# Designing a minibinder for sulfiredoxin

The target is sulfiredoxin from Cyanobacteriota, possibly a single domain of it.

Target sequence: MHEAVLPLAAIRRPLQRALDEAKLAALMASIAAEGQREPIDVLEVDGQFWGFNGCHRVTAHERLGLTSIRARVRRANRAVLRMHLR

Starting binder: SSEEERQRLIRIINMHIVVIRRVMKGLISVKALVGIIKALIKLLKKVKSKKAKKLVKKIEKILKKIEKKGKKVSKKDLQKLINALKEFRSYLEQ

All structures and binding effects described here are computed predictions, not laboratory measurements.

## Step 1

Problem: Following Arg22Gly/Ala32Trp, how does the binder compare with the starting design? Binder Arg22 rests against target Ala32 and Ala33 and hydrogen-bonds to their backbone, while binder Ala32 grazes target Met28, Arg63 and Leu64.

Solution: It is predicted to bind worse, so the start remains the current lead. No reliable pose emerges. Lost hydrogen bonds, crowding by tryptophan, or both could be responsible.

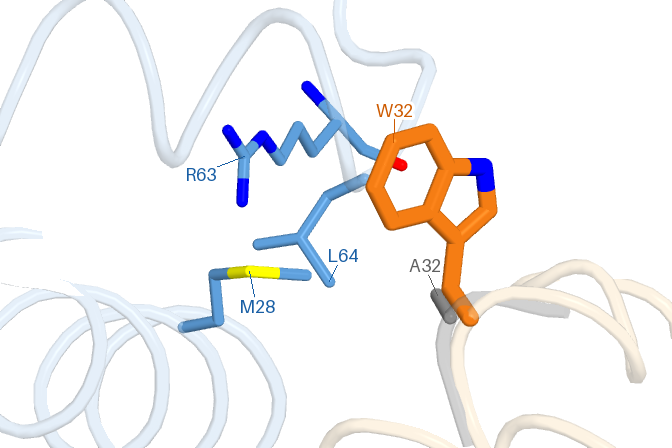
Ala32Trp overlaid on the earlier pose, with the old side chain gray, the new one orange, and target Met28, Arg63 and Leu64 blue. Each close-up shows one of several predicted models, with close polar atoms joined by dashes; the text counts only contacts that most of the models share.

## Step 2

Problem: Suppose Ala32Gly/Ala39Pro were introduced. Binder Ala32 lightly touches target Met28, Arg63 and Leu64, and Ala39 brushes target Ala25. What would happen to predicted binding?

Solution: It would probably weaken, and the pair is dropped. The binder's placement is uncertain. Glycine and proline at these sites may destabilize its second helix.

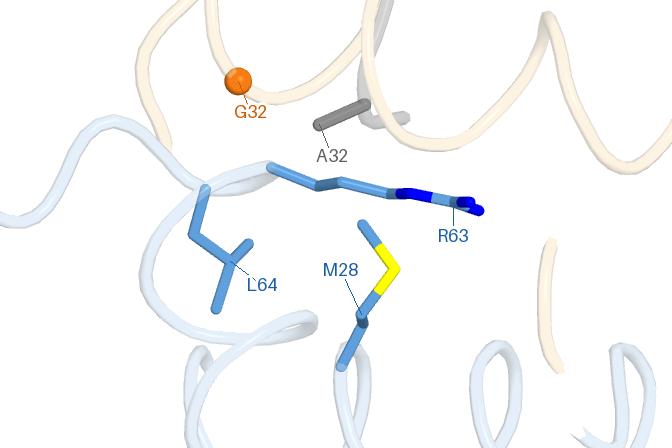
Ala32Gly near target Met28, Arg63 and Leu64.

## Step 3

Problem: Would Met15Tyr/His16Trp be predicted to bind better or worse than the current lead? In the binder's first helix, Met15 lies against target Ala29 and Ser30, and His16 against Ala29.

Solution: Worse, by prediction, and the lead stands. No dependable pose is found, perhaps because two larger rings prevent a close approach to the small target residues.

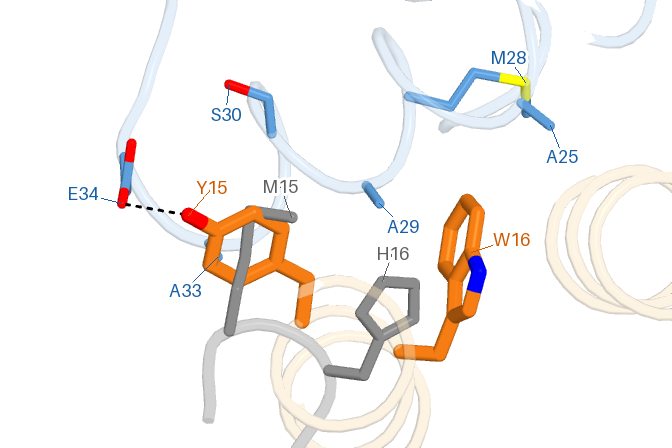
Met15Tyr/His16Trp facing the target helix around Ala29 and Ser30.

## Step 4

Problem: Following Gly35Pro/Leu43Val/Val73Ala, how does modelled binding compare with the current lead? Binder Gly35 grazes target Ala25. Leu43, also in the second helix, and the loop residue Val73 make no steady contact.

Solution: Predicted binding is far better, and this becomes the current lead. Pro35 brushes target Met28 and Arg63, Val43 meets target Glu21 and Ala22, and Ala73 still has no steady partner.

The pose shifts. Binder Arg8 gains a salt bridge to target Asp20, Ile12 reaches target Ala22, and Met15 reaches target Ala26. Binder Val18 and Val19 release target Ala33, and Val19 also leaves target Ala32. Reshaping the second helix may seat the binder better, but no single mutation can be credited.

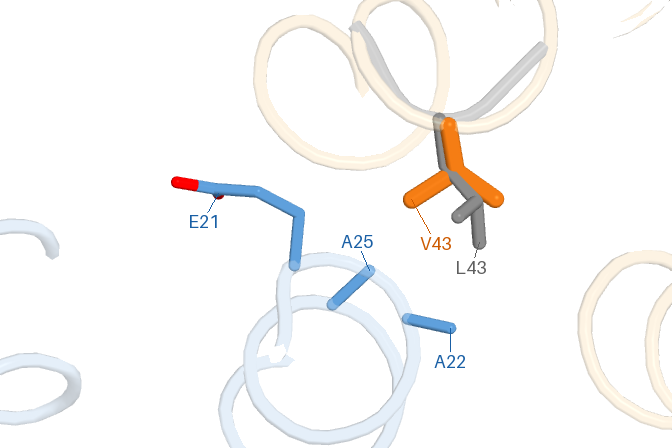
Leu43Val beside target Glu21, Ala22 and Ala25, with the old binder overlaid on the new pose.

## Step 5

Problem: Suppose Met15Val/Ala39Val/Val43Ser were introduced. Binder Met15 covers target Ala26, Ala29 and Ser30, Ala39 meets target Ala25 and Met28, and Val43 meets target Glu21 and Ala22. What would happen to predicted binding?

Solution: It would probably weaken greatly, so none is kept. With no reliable pose, the possible causes include shorter reach at 15, crowding at 39 and lost nonpolar surface at 43.

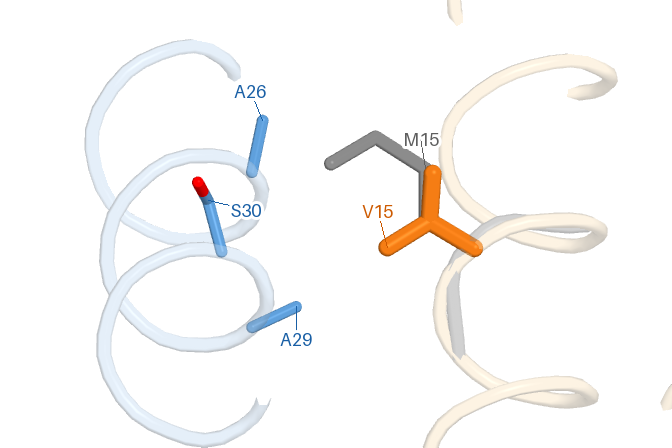
Met15Val overlaid on the earlier pose, by target Ala26, Ala29 and Ser30.

## Step 6

Problem: Would Pro35Lys/Ile36Leu/Val43Leu be expected to bind better or worse than the current lead? Binder Pro35 grazes target Met28 and Arg63, Ile36 contacts target Met28, Ala29 and Leu64, and Val43 contacts target Glu21 and Ala22.

Solution: Far worse in the prediction, leaving the lead unchanged. The binder cannot be placed with confidence. Lysine might repel target Arg63, and the leucines may fit less well than the beta-branched residues they replace.

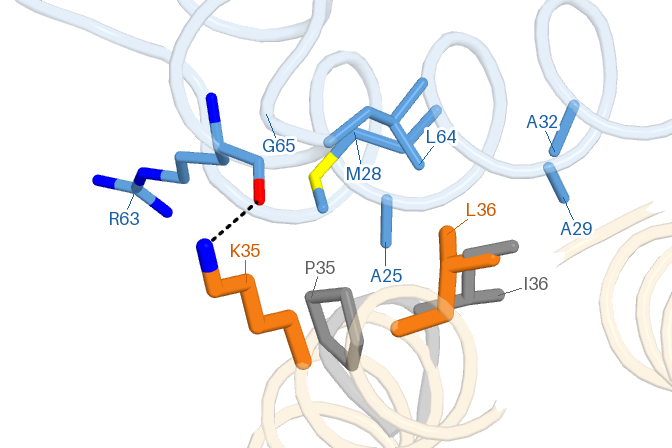
Pro35Lys/Ile36Leu near target Met28, Ala29, Arg63 and Leu64.

## Step 7

Problem: Following Ala32Val/Ile36Val, how does modelled binding compare with the current lead? Binder Ala32 just reaches target Leu64, while Ile36 rests on target Met28, Ala29 and Leu64.

Solution: It is predicted to be better, and both mutations carry forward. Binder Val32 brushes target Ala32 and Leu64, and Val36 keeps only target Ala29. Moving bulk one helical turn may improve the fit, though the contacts alone do not explain the gain.

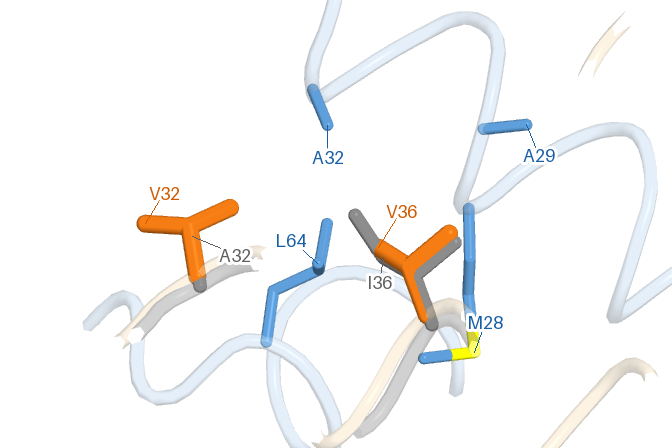
Ala32Val/Ile36Val opposite target Met28, Ala29, Ala32 and Leu64.

## Step 8

Problem: Suppose Arg8Asp/Ile28Arg/Val32Ala were introduced. Binder Arg8 forms a salt bridge with target Asp20, loop residue Ile28 grazes target Ala32 and Ala33, and Val32 grazes target Ala32 and Leu64. What would happen to predicted binding?

Solution: It would likely weaken sharply, and the lead stays. Asp8 has no steady contact, Arg28 hydrogen-bonds to the backbone of target Ala32 and Ala33, and binder Ala32 brushes only target Leu64. The new bonds apparently cannot offset the costs, which may include undoing Val32 or placing aspartate near target Asp20.

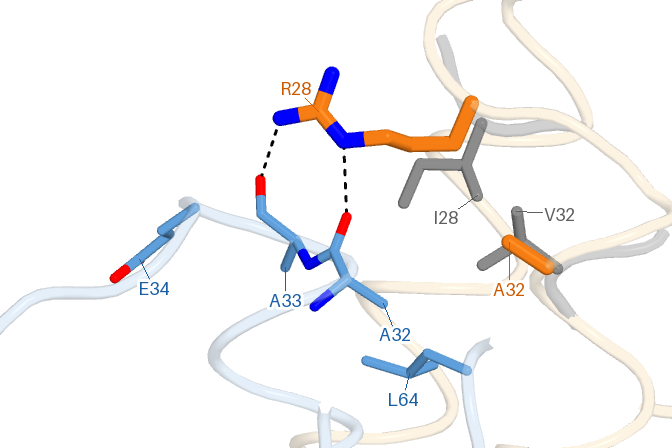
Ile28Arg/Val32Ala near target Ala32, Ala33, Glu34 and Leu64.

## Step 9

Problem: Would Met15Ala be predicted to bind better or worse than the current lead? Binder Met15 spans target Ala26 and Ala29.

Solution: Far worse, as modelled, so methionine stays. This mutation alone leaves no trustworthy pose. A long, flexible side chain probably fills the space above the target's alanines, which a methyl group cannot.

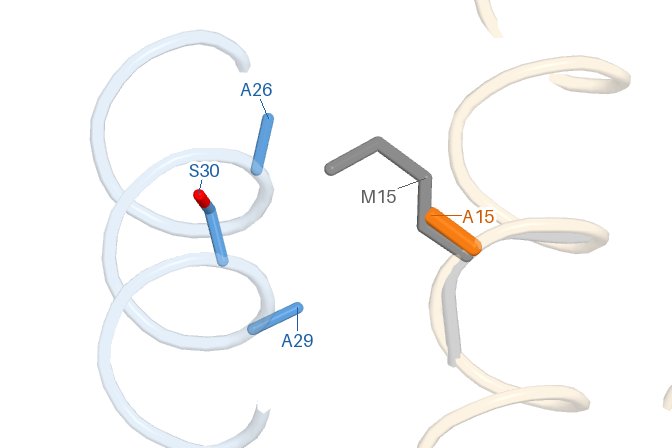
Met15Ala overlaid on the earlier pose, by target Ala26, Ala29 and Ser30.

## Step 10

Problem: Following Arg8His/Ile12Met, how does modelled binding compare with the current lead? Binder Arg8 pairs with target Asp20, and Ile12 rests on target Ala22.

Solution: It is predicted to be worse, and neither is kept. His8 only grazes target Ala22. Met12 covers target Ala22 and Ala25, while binder His16 loses Ala25, suggesting that methionine may displace its neighbor.

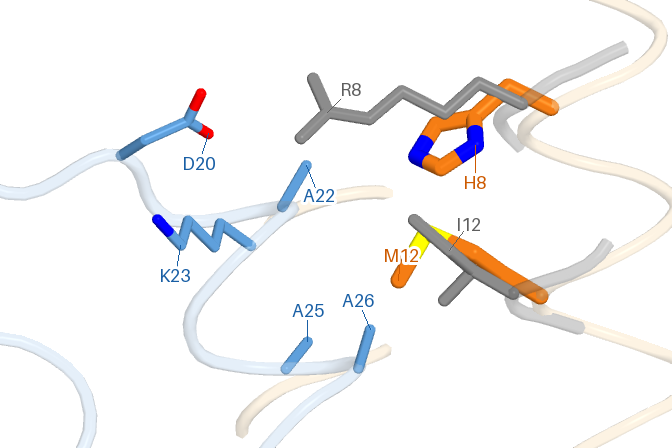
Arg8His/Ile12Met near target Asp20, Ala22 and Ala25.

## Step 11

Problem: Suppose Val19Leu were introduced where the binder's first helix meets target Ala29. What would happen to predicted binding?

Solution: It would probably weaken greatly, so valine stays. Leu19 touches target Ala29 and Ala33, and binder Val32 and Val36 gain packing against target Ala32 and Met28, respectively. However, binder Met15 loses target Ala29, and Arg22 loses its packing and backbone hydrogen bond with target Ala33. One extra carbon seems to disrupt contacts worth more than those gained.

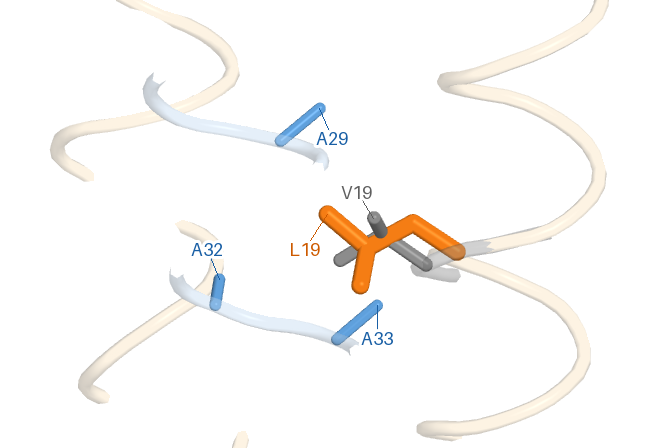
Val19Leu beside target Ala29, Ala32 and Ala33.

## Step 12

Problem: Would His16Phe/Ala39Glu/Val43Trp be expected to bind better or worse than the current lead? Binder His16 contacts target Ala25 and Ala29, Ala39 contacts target Ala25 and Met28, and Val43 contacts target Glu21 and Ala22.

Solution: Far worse by prediction, and the lead holds. The binder adopts a different pose, with Phe16 on target Ala29, Glu39 on target Ala25, Ala26 and Ala29, and Trp43 far along the helix on target Ala33. The previous arrangement probably lacks room for these larger side chains.

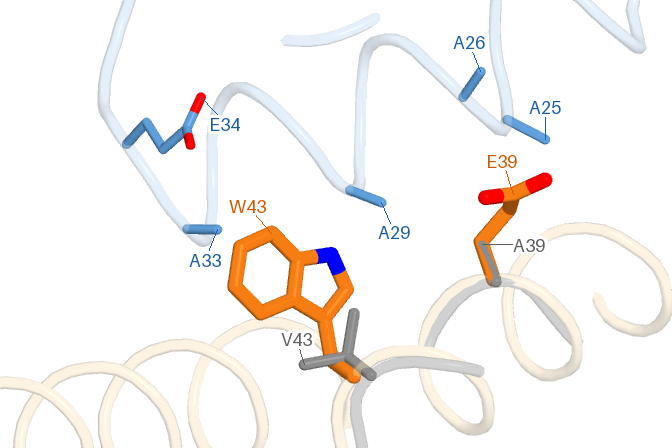
Ala39Glu/Val43Trp by target Ala25, Ala26, Ala29 and Ala33, with the old binder overlaid on the new pose.

## Step 13

Problem: Following Arg8Tyr, which replaces the salt-bridge partner of target Asp20, how does the binder compare with the current lead?

Solution: It is predicted to bind better and becomes the current lead. Tyr8 lies against target Ala22. Exposed salt bridges often contribute little because water competes for the charges, so covering alanine with a ring may be worth more.

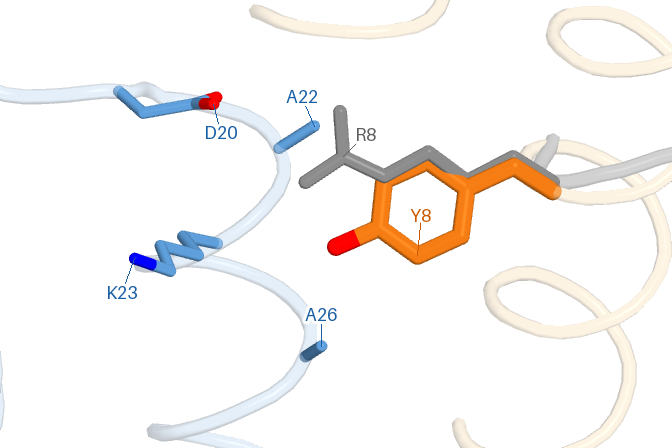
Arg8Tyr near target Asp20, Ala22, Lys23 and Ala26.

## Step 14

Problem: Suppose Tyr8Arg/Val19Arg/Leu40Val were introduced. Binder Tyr8 rests on target Ala22 and Val19 on target Ala29, while Leu40 brushes target Ala25. What would happen to predicted binding?

Solution: It would likely become much weaker, and the set is discarded. No clear pose is obtained. Besides reversing the previous gain, the variant puts a long, charged residue at 19, where even leucine seems too large.

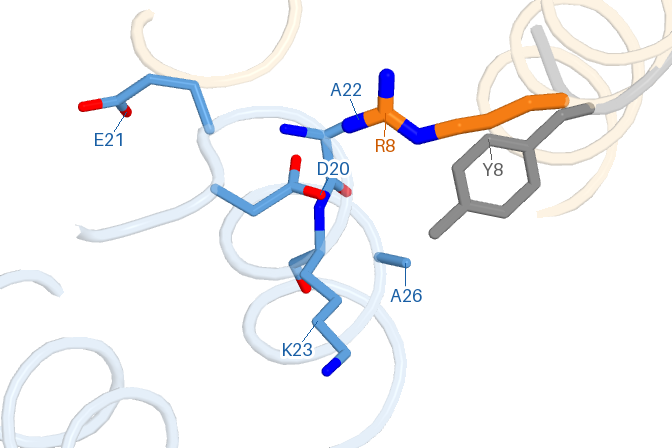
Tyr8Arg overlaid on the earlier pose, near target Asp20 and Ala22.

## Step 15

Problem: Would Ser2Leu/Tyr8Glu be predicted to bind better or worse than the current lead? Binder Ser2 has no steady contact, and Tyr8 covers target Ala22.

Solution: Neither; predicted binding is about the same, and the lead is retained. Leu2 and Glu8 lack steady contacts, but binder Lys42 gains a salt bridge to target Glu21, which may compensate for the lost ring.

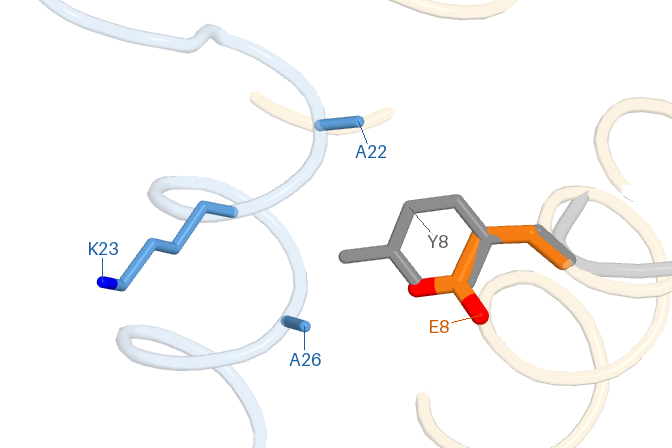
Tyr8Glu near target Ala22, Lys23 and Ala26.

## Step 16

Problem: Following Val36Asp/Ala39Gly, how does modelled binding compare with the current lead? Binder Val36 sits on target Ala29, and Ala39 on target Ala25 and Met28.

Solution: It is predicted to be far worse, and both are dropped. The pose becomes unreliable. Burying a charge against alanine is probably costly, and glycine may both remove packing and loosen the helix.

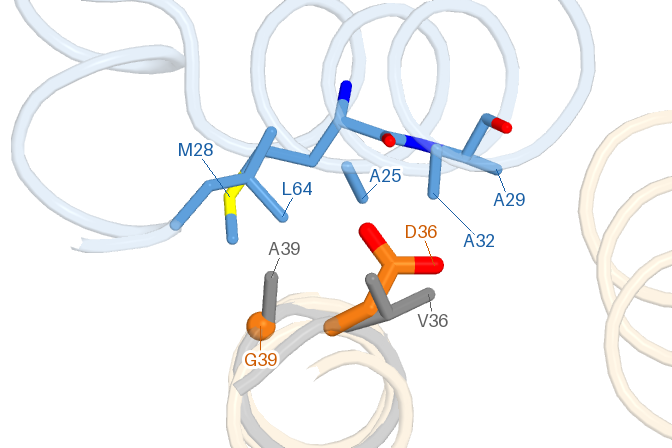
Val36Asp/Ala39Gly overlaid on the earlier pose, by target Ala25, Met28 and Ala29.

## Step 17

Problem: Suppose Ser2Leu alone were introduced at the binder's tip, where serine has no steady target contact. What would happen to predicted binding?

Solution: Probably little change, so serine stays. Leucine finds no steady partner either. This suggests that Tyr8Glu is also roughly neutral in step 15.

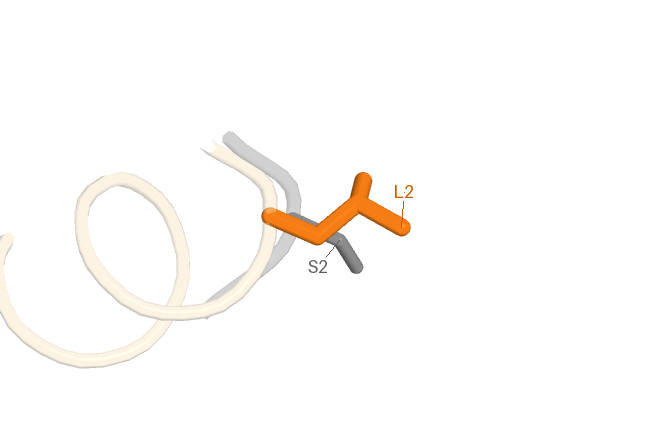
Ser2Leu, with no target residue close enough to show.

## Step 18

Problem: Would Ile12Trp/His16Ile be expected to bind better or worse than the current lead? Binder Ile12 meets target Ala22, and His16 spans target Ala25 and Ala29.

Solution: Far worse, as computed, and neither is adopted. No convincing pose remains. Tryptophan may be too bulky at 12, or isoleucine a poor substitute for histidine's flat ring.

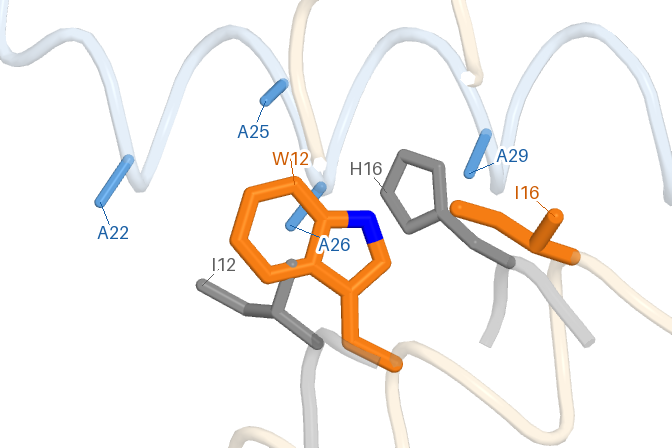
Ile12Trp/His16Ile facing target Ala22, Ala25, Ala26 and Ala29.

## What the target wants

The best design comes from step 13 and is predicted to bind far better than the start, with a confidently modelled interface. It carries Arg8Tyr/Ala32Val/Gly35Pro/Ile36Val/Leu43Val/Val73Ala.

Final binder: SSEEERQYLIRIINMHIVVIRRVMKGLISVKVLVPVIKALIKVLKKVKSKKAKKLVKKIEKILKKIEKKGKKASKKDLQKLINALKEFRSYLEQ

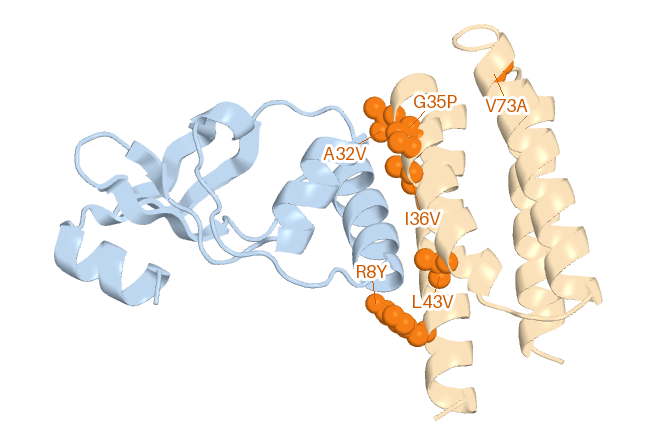
The final complex, with the target pale blue, the binder pale orange and side chains that differ from the start as orange spheres.

The predictions favor two binder helices fitted closely against the target's alanine-rich helix. On the first, the clearest preferences are a long, flexible Met15 over target Ala26 and Ala29, and a compact Val19 on Ala29. Binder Ile12 and His16 extend that surface, and Arg22 hydrogen-bonds to the backbone of target Ala33. Position 8 is more permissive: tyrosine improves on arginine, but glutamate appears comparable to tyrosine.

On the second helix, the predictions favor small nonpolar residues: Val36, Ala39 and Val43 in direct contact, with Val32 and Pro35 at the margin. These are tested only in combinations, so their individual value is less certain.

The predictions argue against trimming Met15 to alanine or enlarging Val19 and, more tentatively, against large aromatics or charges in the central patch. Added contacts and salt bridges seem to matter less than preserving the close fit.